A nanobody against an ACT domain-containing protein from Dyadobacter

The target was an ACT domain-containing protein from Dyadobacter, and the sequence used may represent a single domain of it.

Target sequence: MNTHQLNIIYPHQVNLYKITSTVESVNGARIKYLNFRLTGKDFVGTLVVETSDKSGLKAIIKRMRATKVLASVINIRC

Starting nanobody (VHH) sequence: EVQLVESGGGLVQPGRSLTLSCAASGFTVSSYNMGWYRQAPGKQRELVAAILREYPYYADSVKGRFTISRDNAKNSIYLQMNSLRPEDTALYYCAKDEYGIDTFTLDEDWDYWGQGTQVTVSS

Computed backbone of the complex, before any changes:
């Protein structure tokens, strides 16, 4: 199991369900922690995901890019 | 044509300050997420600070001591480094994300275009 901490920014109009469903759509992935706060027009905060291997993070990122629901994200290695 | 030129490094004593500069050409810094990475000998490259859209981010090891900023008129970003420690000794690189300000990025998606600027903190 691999754990990834992501700092992400998404527009306040985007439903949180879109974020969480994208993560959980990847086989073997699940959300361990999230904390987002409204800052101006965006929700800003931390999302921690667990994946069965390193390729799981890449799959999550690919799907997030395809949906275009995030404004920005950066992966922080634990 | 894209270039990032880092400057401002040097040899300093612990507790002192330095300001790193990164001059950009071939693109507009306000159109991309921008950041500073560092790499010490024998260690992996690590993110030090980033401006993600308008939001600053700092690695825990530098939070409270380092400040990232952007000057759009000079098409440049800066890293103000206060209270320097021997552990901050590294080659510092300016970086630009691959995809632009309103898109998703990972730390391996960042472009490095310069040689970096050496910061050495020693007694």
């Amino acid at each position: 199991m691999n754990t990834h901490q992501l700092n992400i920014i998404y527009p306040h109009q985007v439903n949180l369900y879109k974020i969480t469903s994208t993560v959980e759509s990847v086989n073997g992935a699940r959300i361990k922690y999230l904390n987002f706060r409204l800052t101006g027009k965006d929700f800003v905060g931390t999302l921690v995901v667990e994946t069965s291997d390193k390729s799981g993070l890449k799959a999550i990122i690919k799907r997030m890019r395809a949906t275009k629901v995030l404004a920005s994200v950066i992966n922080i290695r634990c | 044509e894209v270039q990032l030129v880092e400057s401002g490094g040097g040899l300093v004593q612990p507790g002192r300050s330095l300001t790193l500069s990164c001059a950009a050409s071939g693109f507009t810094v306000s159109s991309y997420n921008m950041g500073w990475y560092r790499q010490a000998p024998g260690k992996q490259r690590e993110l030090v600070a980033a401006i993600l859209r308008e939001y600053p981010y700092y690695a825990d090891s530098v939070k409270g001591r380092f400040t990232i900023s952007r000057d759009n008129a000079k098409n440049s970003i800066y890293l103000q480094m206060n209270s320097l420690r021997p552990e901050d000794t590294a080659l510092y690189y300016c970086a630009k994300d691959e995809y632009g300000i309103d898109t998703f990025t990972l730390d391996e998606d960042w472009d490095y275009w310069g040689q970096g600027t050496q910061v050495t903190v020693s007694s």

The site on the target comprised a strand surface around I9, P11, D42 and V44, a helix bearing I61, M64 and R65, and a stretch of strand and loop from V69 to C78. Numbering is sequential along each chain and follows no antibody scheme. All structures and outcomes came from computation, not from experiment.

Each trial was made from, and compared with, the best design so far, called the reference. The starting nanobody had no reliably predicted position on the target.

1. The CDR2 mutations L52I, Y55H and Y57L were favored by the calculation and carried forward. The binder now took up a defined pose, with I52 against target I9 and I74, and L57 against these and I76. Its H55 lay against target I9, T39, D42 and V44 and hydrogen-bonded to D42. Aliphatic side chains plausibly suited this isoleucine-rich surface, although no mutation could be credited individually.

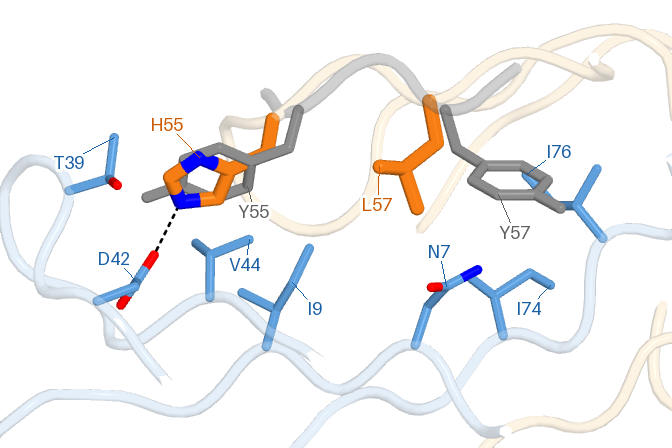
Y55H and Y57L are shown with old side chains in gray, new ones in orange, and target residues, including I9, D42 and I74, in blue. In every panel, a dashed line is a polar contact in that particular model; the text counts only contacts that most of the models share.

2. T105F, in CDR3, ranked better and entered the reference. The threonine had only grazed target V73 and I74, whereas F105 rested on S72 and formed backbone-to-backbone hydrogen bonds with A71 and V73. Binder D107 also gained a backbone bond to target V73 and contact with I74. The benefit appeared to lie largely in pairing the loop's main chain with the target strand.

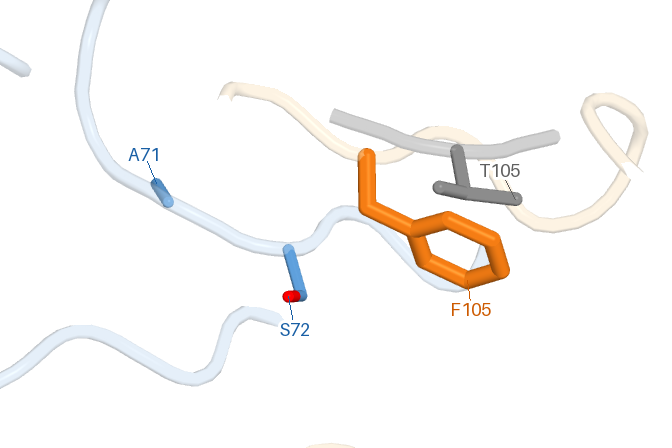
T105F is shown beside target A71 and S72, with the old binder laid onto the new pose.

3. F105W ranked worse. Tryptophan kept the backbone bonds to target A71 and V73 and extended the packing from S72 to V73 and I74. The contacts did not explain the decline, but covering more surface was evidently not enough.

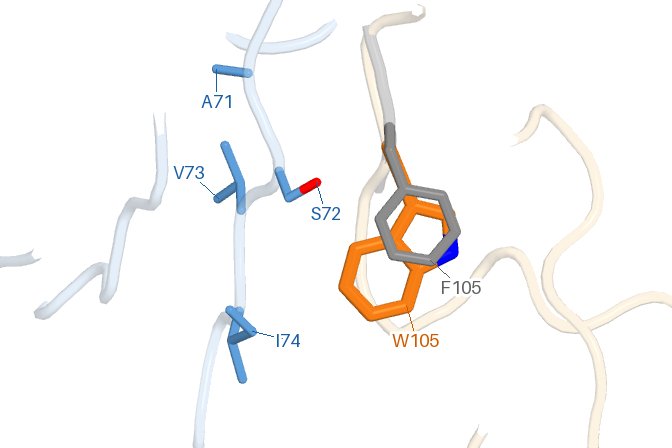
F105W is shown with target A71, S72, V73 and I74.

4. Together, H55V and Y58A left the ranking about the same and were not retained. Valine still lay against target I9, D42 and V44, but lost the T39 contact and the hydrogen bond to D42. Binder Y58 had made no steady contact, and alanine merely brushed target I76. The histidine's hydrogen bond therefore seemed dispensable, at least in this pairing.

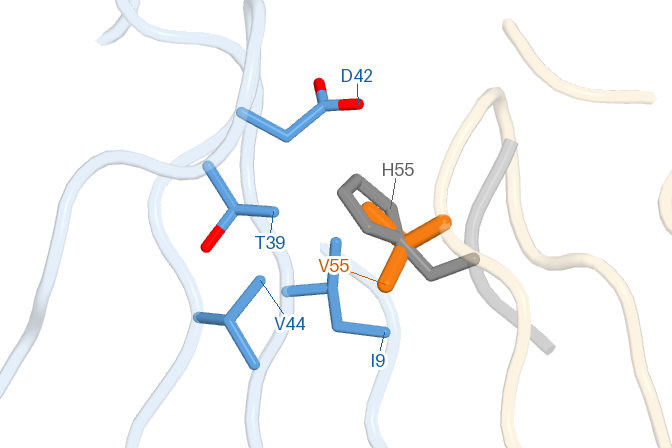
H55V is shown among target I9, T39, D42 and V44.

5. The calculation strongly disfavored R53K with H55S, and no reliable pose remained. In the reference, binder R53 had lain against target P11 and formed a salt bridge with D42, which H55 also engaged. Lysine keeps the charge but lacks arginine's flat, multiply hydrogen-bonding head, while serine offers little packing surface. Either change could have been responsible.

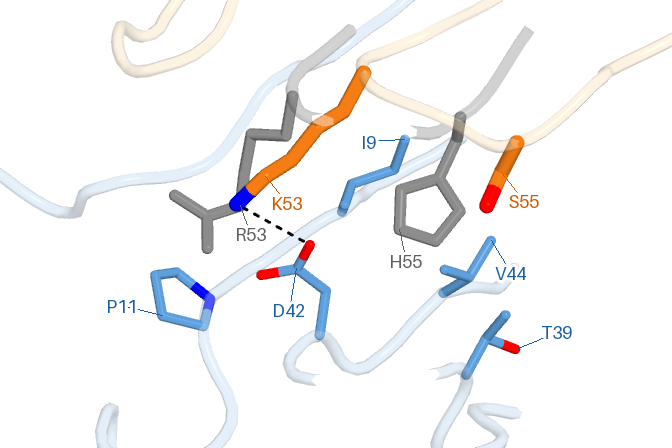
H55S and R53K are shown near target I9, P11 and D42.

6. The combination of L57F, T103S and F105S ranked worse. Binder residue 57 shifted from target I74 to N7 and I9, and residue 103 stayed peripheral. S105 kept the backbone bond to target V73 but lost the one to A71, while binder D107 lost its bond to V73. New contacts elsewhere, including a hydrogen bond from binder N33 to target S72, apparently did not compensate.

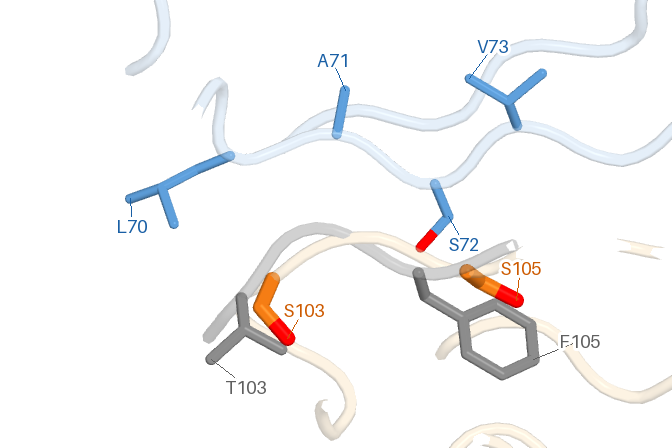
F105S and T103S are shown along target L70 to V73.

7. With R53L and T103S, the design ranked far worse and could not be placed with confidence. Binder T103 had only skimmed target L70 and A71, whereas R53 had supplied a salt bridge to D42 that leucine cannot form. Loss of the arginine was the likelier cause.

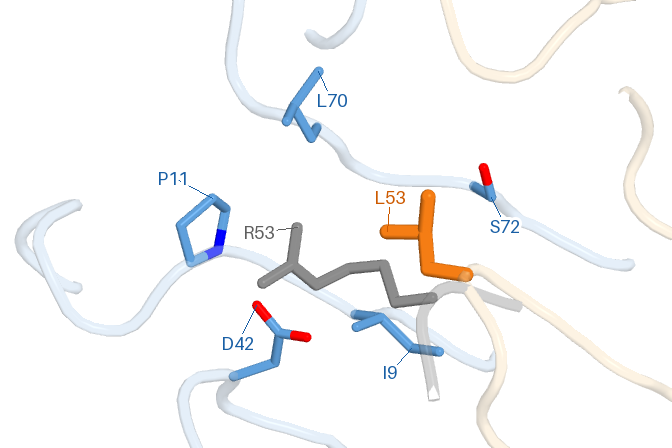
R53L is shown with target residues including I9, P11 and D42.

8. R53L paired with F105S was strongly disfavored, again leaving the pose unresolved. The pair removed both the charged partner of target D42 and the aromatic residue that had rested on target S72. The result was consistent with a need for arginine, without isolating it.

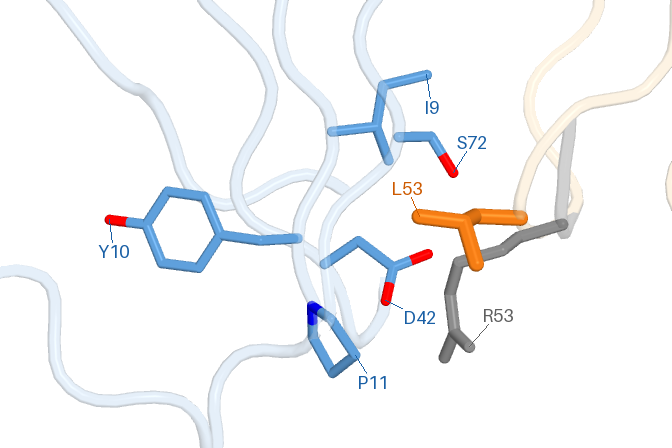
R53L is shown near target P11 and D42, with the variant laid onto the earlier design's pose.

9. D102F, F104I and L106Y, all in CDR3, were disfavored as a group. Binder residue 102 remained at the fringe of target L70. F104 had nestled among target I61, M64, R65 and V73, but isoleucine reached only M64 and R65. Y106 kept its predecessor's partners and added the target's own L57. Poorer filling at position 104 was a plausible, unproven explanation.

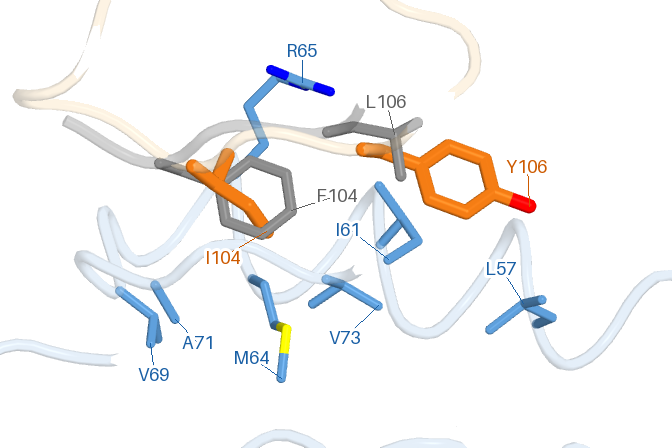
F104I and L106Y are shown against target residues including I61, M64, R65 and V73.

10. T103S with L106S ranked far better, and both were carried forward. Binder residue 103 still made only glancing contact. L106 had lain against target I61 and V73; serine kept the I61 contact and hydrogen-bonded to R65. Binder E108 gained a salt bridge to the same arginine, although D107 lost its backbone bond to target V73. A small polar side chain probably let the loop engage R65 more fully.

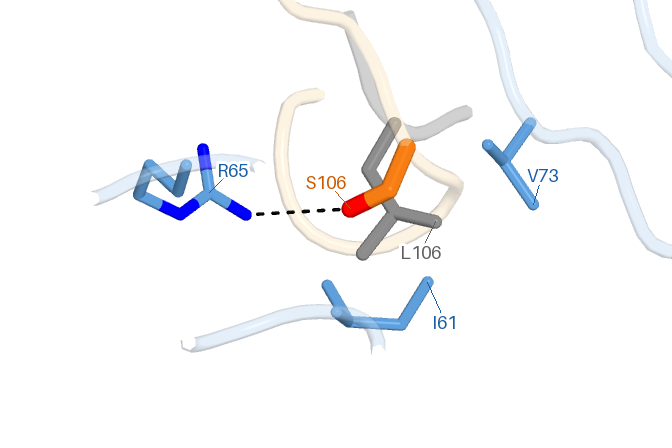
L106S is shown with target I61, R65 and V73.

11. Combining R53L with H55Y made the design rank far worse, with no dependable pose. Both binder residues that had bonded to target D42 were replaced at once. The improved CDR3 apparently could not hold the modelled complex together against these changes in CDR2.

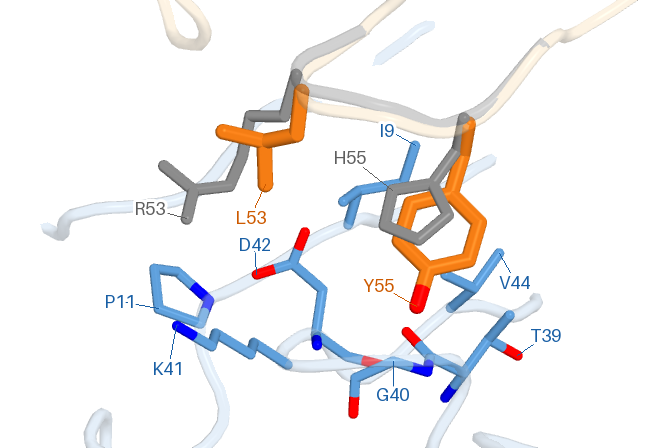
H55Y and R53L are shown near target I9, P11 and D42, with the variant laid onto the earlier design's pose.

12. L57W and I101Y were strongly disfavored. Binder L57 had covered target I9, I74 and I76, whereas tryptophan exchanged I9 for N7. Framework residue L47 shifted from target I76 to I74, and binder F105 and D107 lost contact with I74 and N75, respectively. Since residue 101 hardly met the target in either form, the bulky indole was the more likely source of disruption.

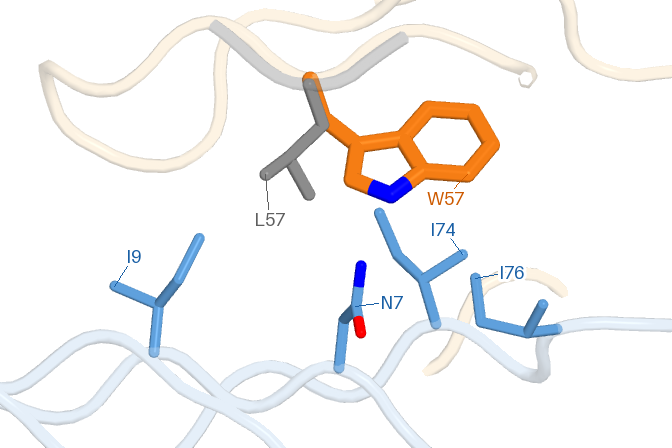
L57W is shown among target N7, I9, I74 and I76.

13. The pair L57W and F104Y ranked far worse. Of the target isoleucines under binder residue 57, only I74 remained in contact. Y104 retained target M64 and R65 but lost I61, V69 and V73, perhaps because its hydroxyl was ill suited to that nonpolar recess. The two effects could not be separated.

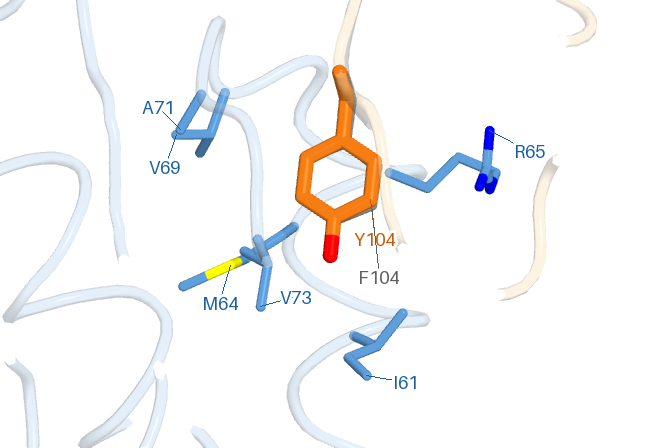
F104Y is shown with target residues including I61, M64, V69 and V73.

14. On its own, S106V ranked worse. Valine preserved contact with target I61 but could not replace the hydroxyl's hydrogen bond to R65, which supported a polar role for this position. Binder L57 and D107 also lost packing against target I76 and N75, respectively. The backbone bond from D107 to target V73 returned without rescuing the design.

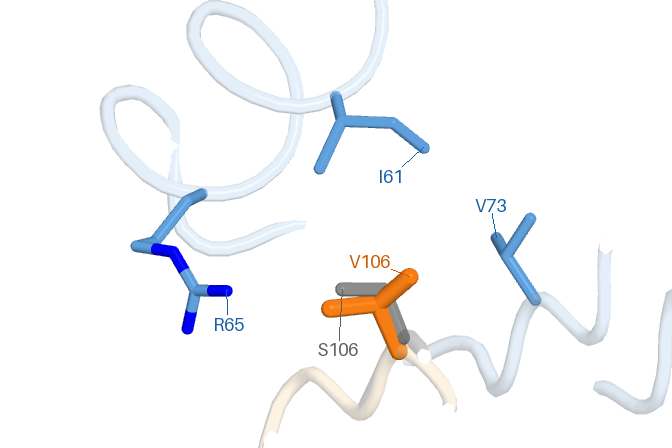
S106V is shown beside target I61, R65 and V73.

15. H55Y, L57I and I101E together were heavily disfavored by the calculation. Y55 kept all of the histidine's contacts and added a hydrogen bond to the backbone of target T39. Binder I57, however, gave up target I9 and I76 for N7, and E101 made no lasting contact. Lost nonpolar packing may have outweighed the extra bond, though the tyrosine's bulk or the new charge could have contributed.

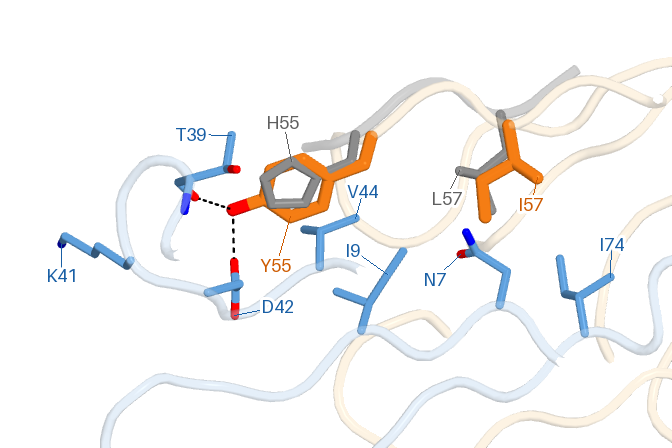
H55Y and L57I are shown with target residues including N7, I9, T39, D42 and I74.

16. D107W made no appreciable difference to the ranking and was not adopted. The aspartate had touched target I74 and N75 and hydrogen-bonded to the N75 backbone. Tryptophan lost that bond but additionally reached target L6, L57, I61 and V73, while the binder's L57 parted from target I76. Gains and losses seemed to cancel.

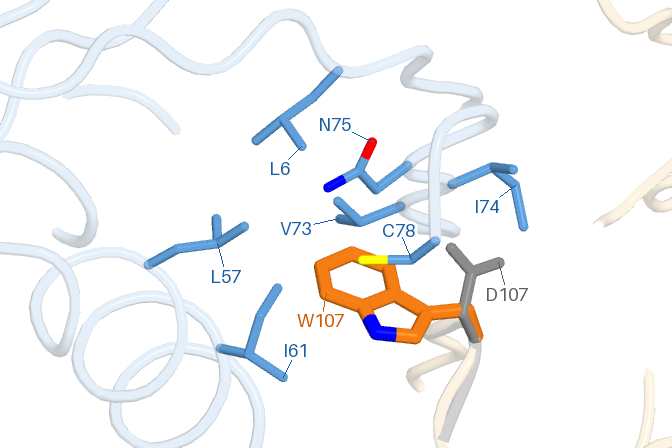
D107W is shown among target residues including L6, L57, I61, V73 and N75.

The best design was that of trial 10, which carried L52I, Y55H, Y57L, T103S, T105F and L106S. It ranked far better than the start, and its interface was predicted with confidence.

Final nanobody sequence: EVQLVESGGGLVQPGRSLTLSCAASGFTVSSYNMGWYRQAPGKQRELVAAIIREHPLYADSVKGRFTISRDNAKNSIYLQMNSLRPEDTALYYCAKDEYGIDSFFSDEDWDYWGQGTQVTVSS

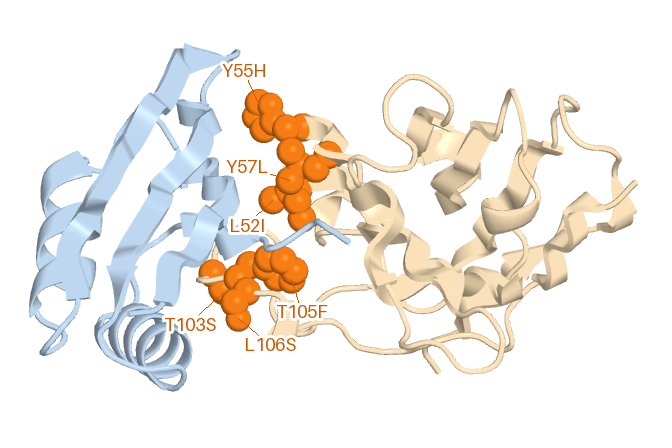
The whole final complex is shown with the target in pale blue, the binder in pale orange, and side chains that differ from the start as orange spheres.

Against this target, the predictions favored a binder anchored through both CDR2 and CDR3. In CDR2, aliphatic I52 and L57, helped by framework L47, covered target I9, I74 and I76, while R53 paired with target D42. Position 55 accepted histidine or, alongside Y58A, valine. In CDR3, the favored arrangement placed phenylalanine at 104 between the target helix and V73, phenylalanine at 105 with its backbone paired to the target strand, and a small hydroxyl side chain at 106. That serine joined the acidic E108 and D109 around target R65, while position 107 accepted either aspartate or tryptophan.

The predictions argued directly against tryptophan at binder position 105 and valine at 106. They also disfavored every variant that replaced the binder's R53, L57 or F104, or restored tyrosine at 55, although those mutations always came with others. Overall, they favored side chains matched to the local shape and polarity of the target over added bulk.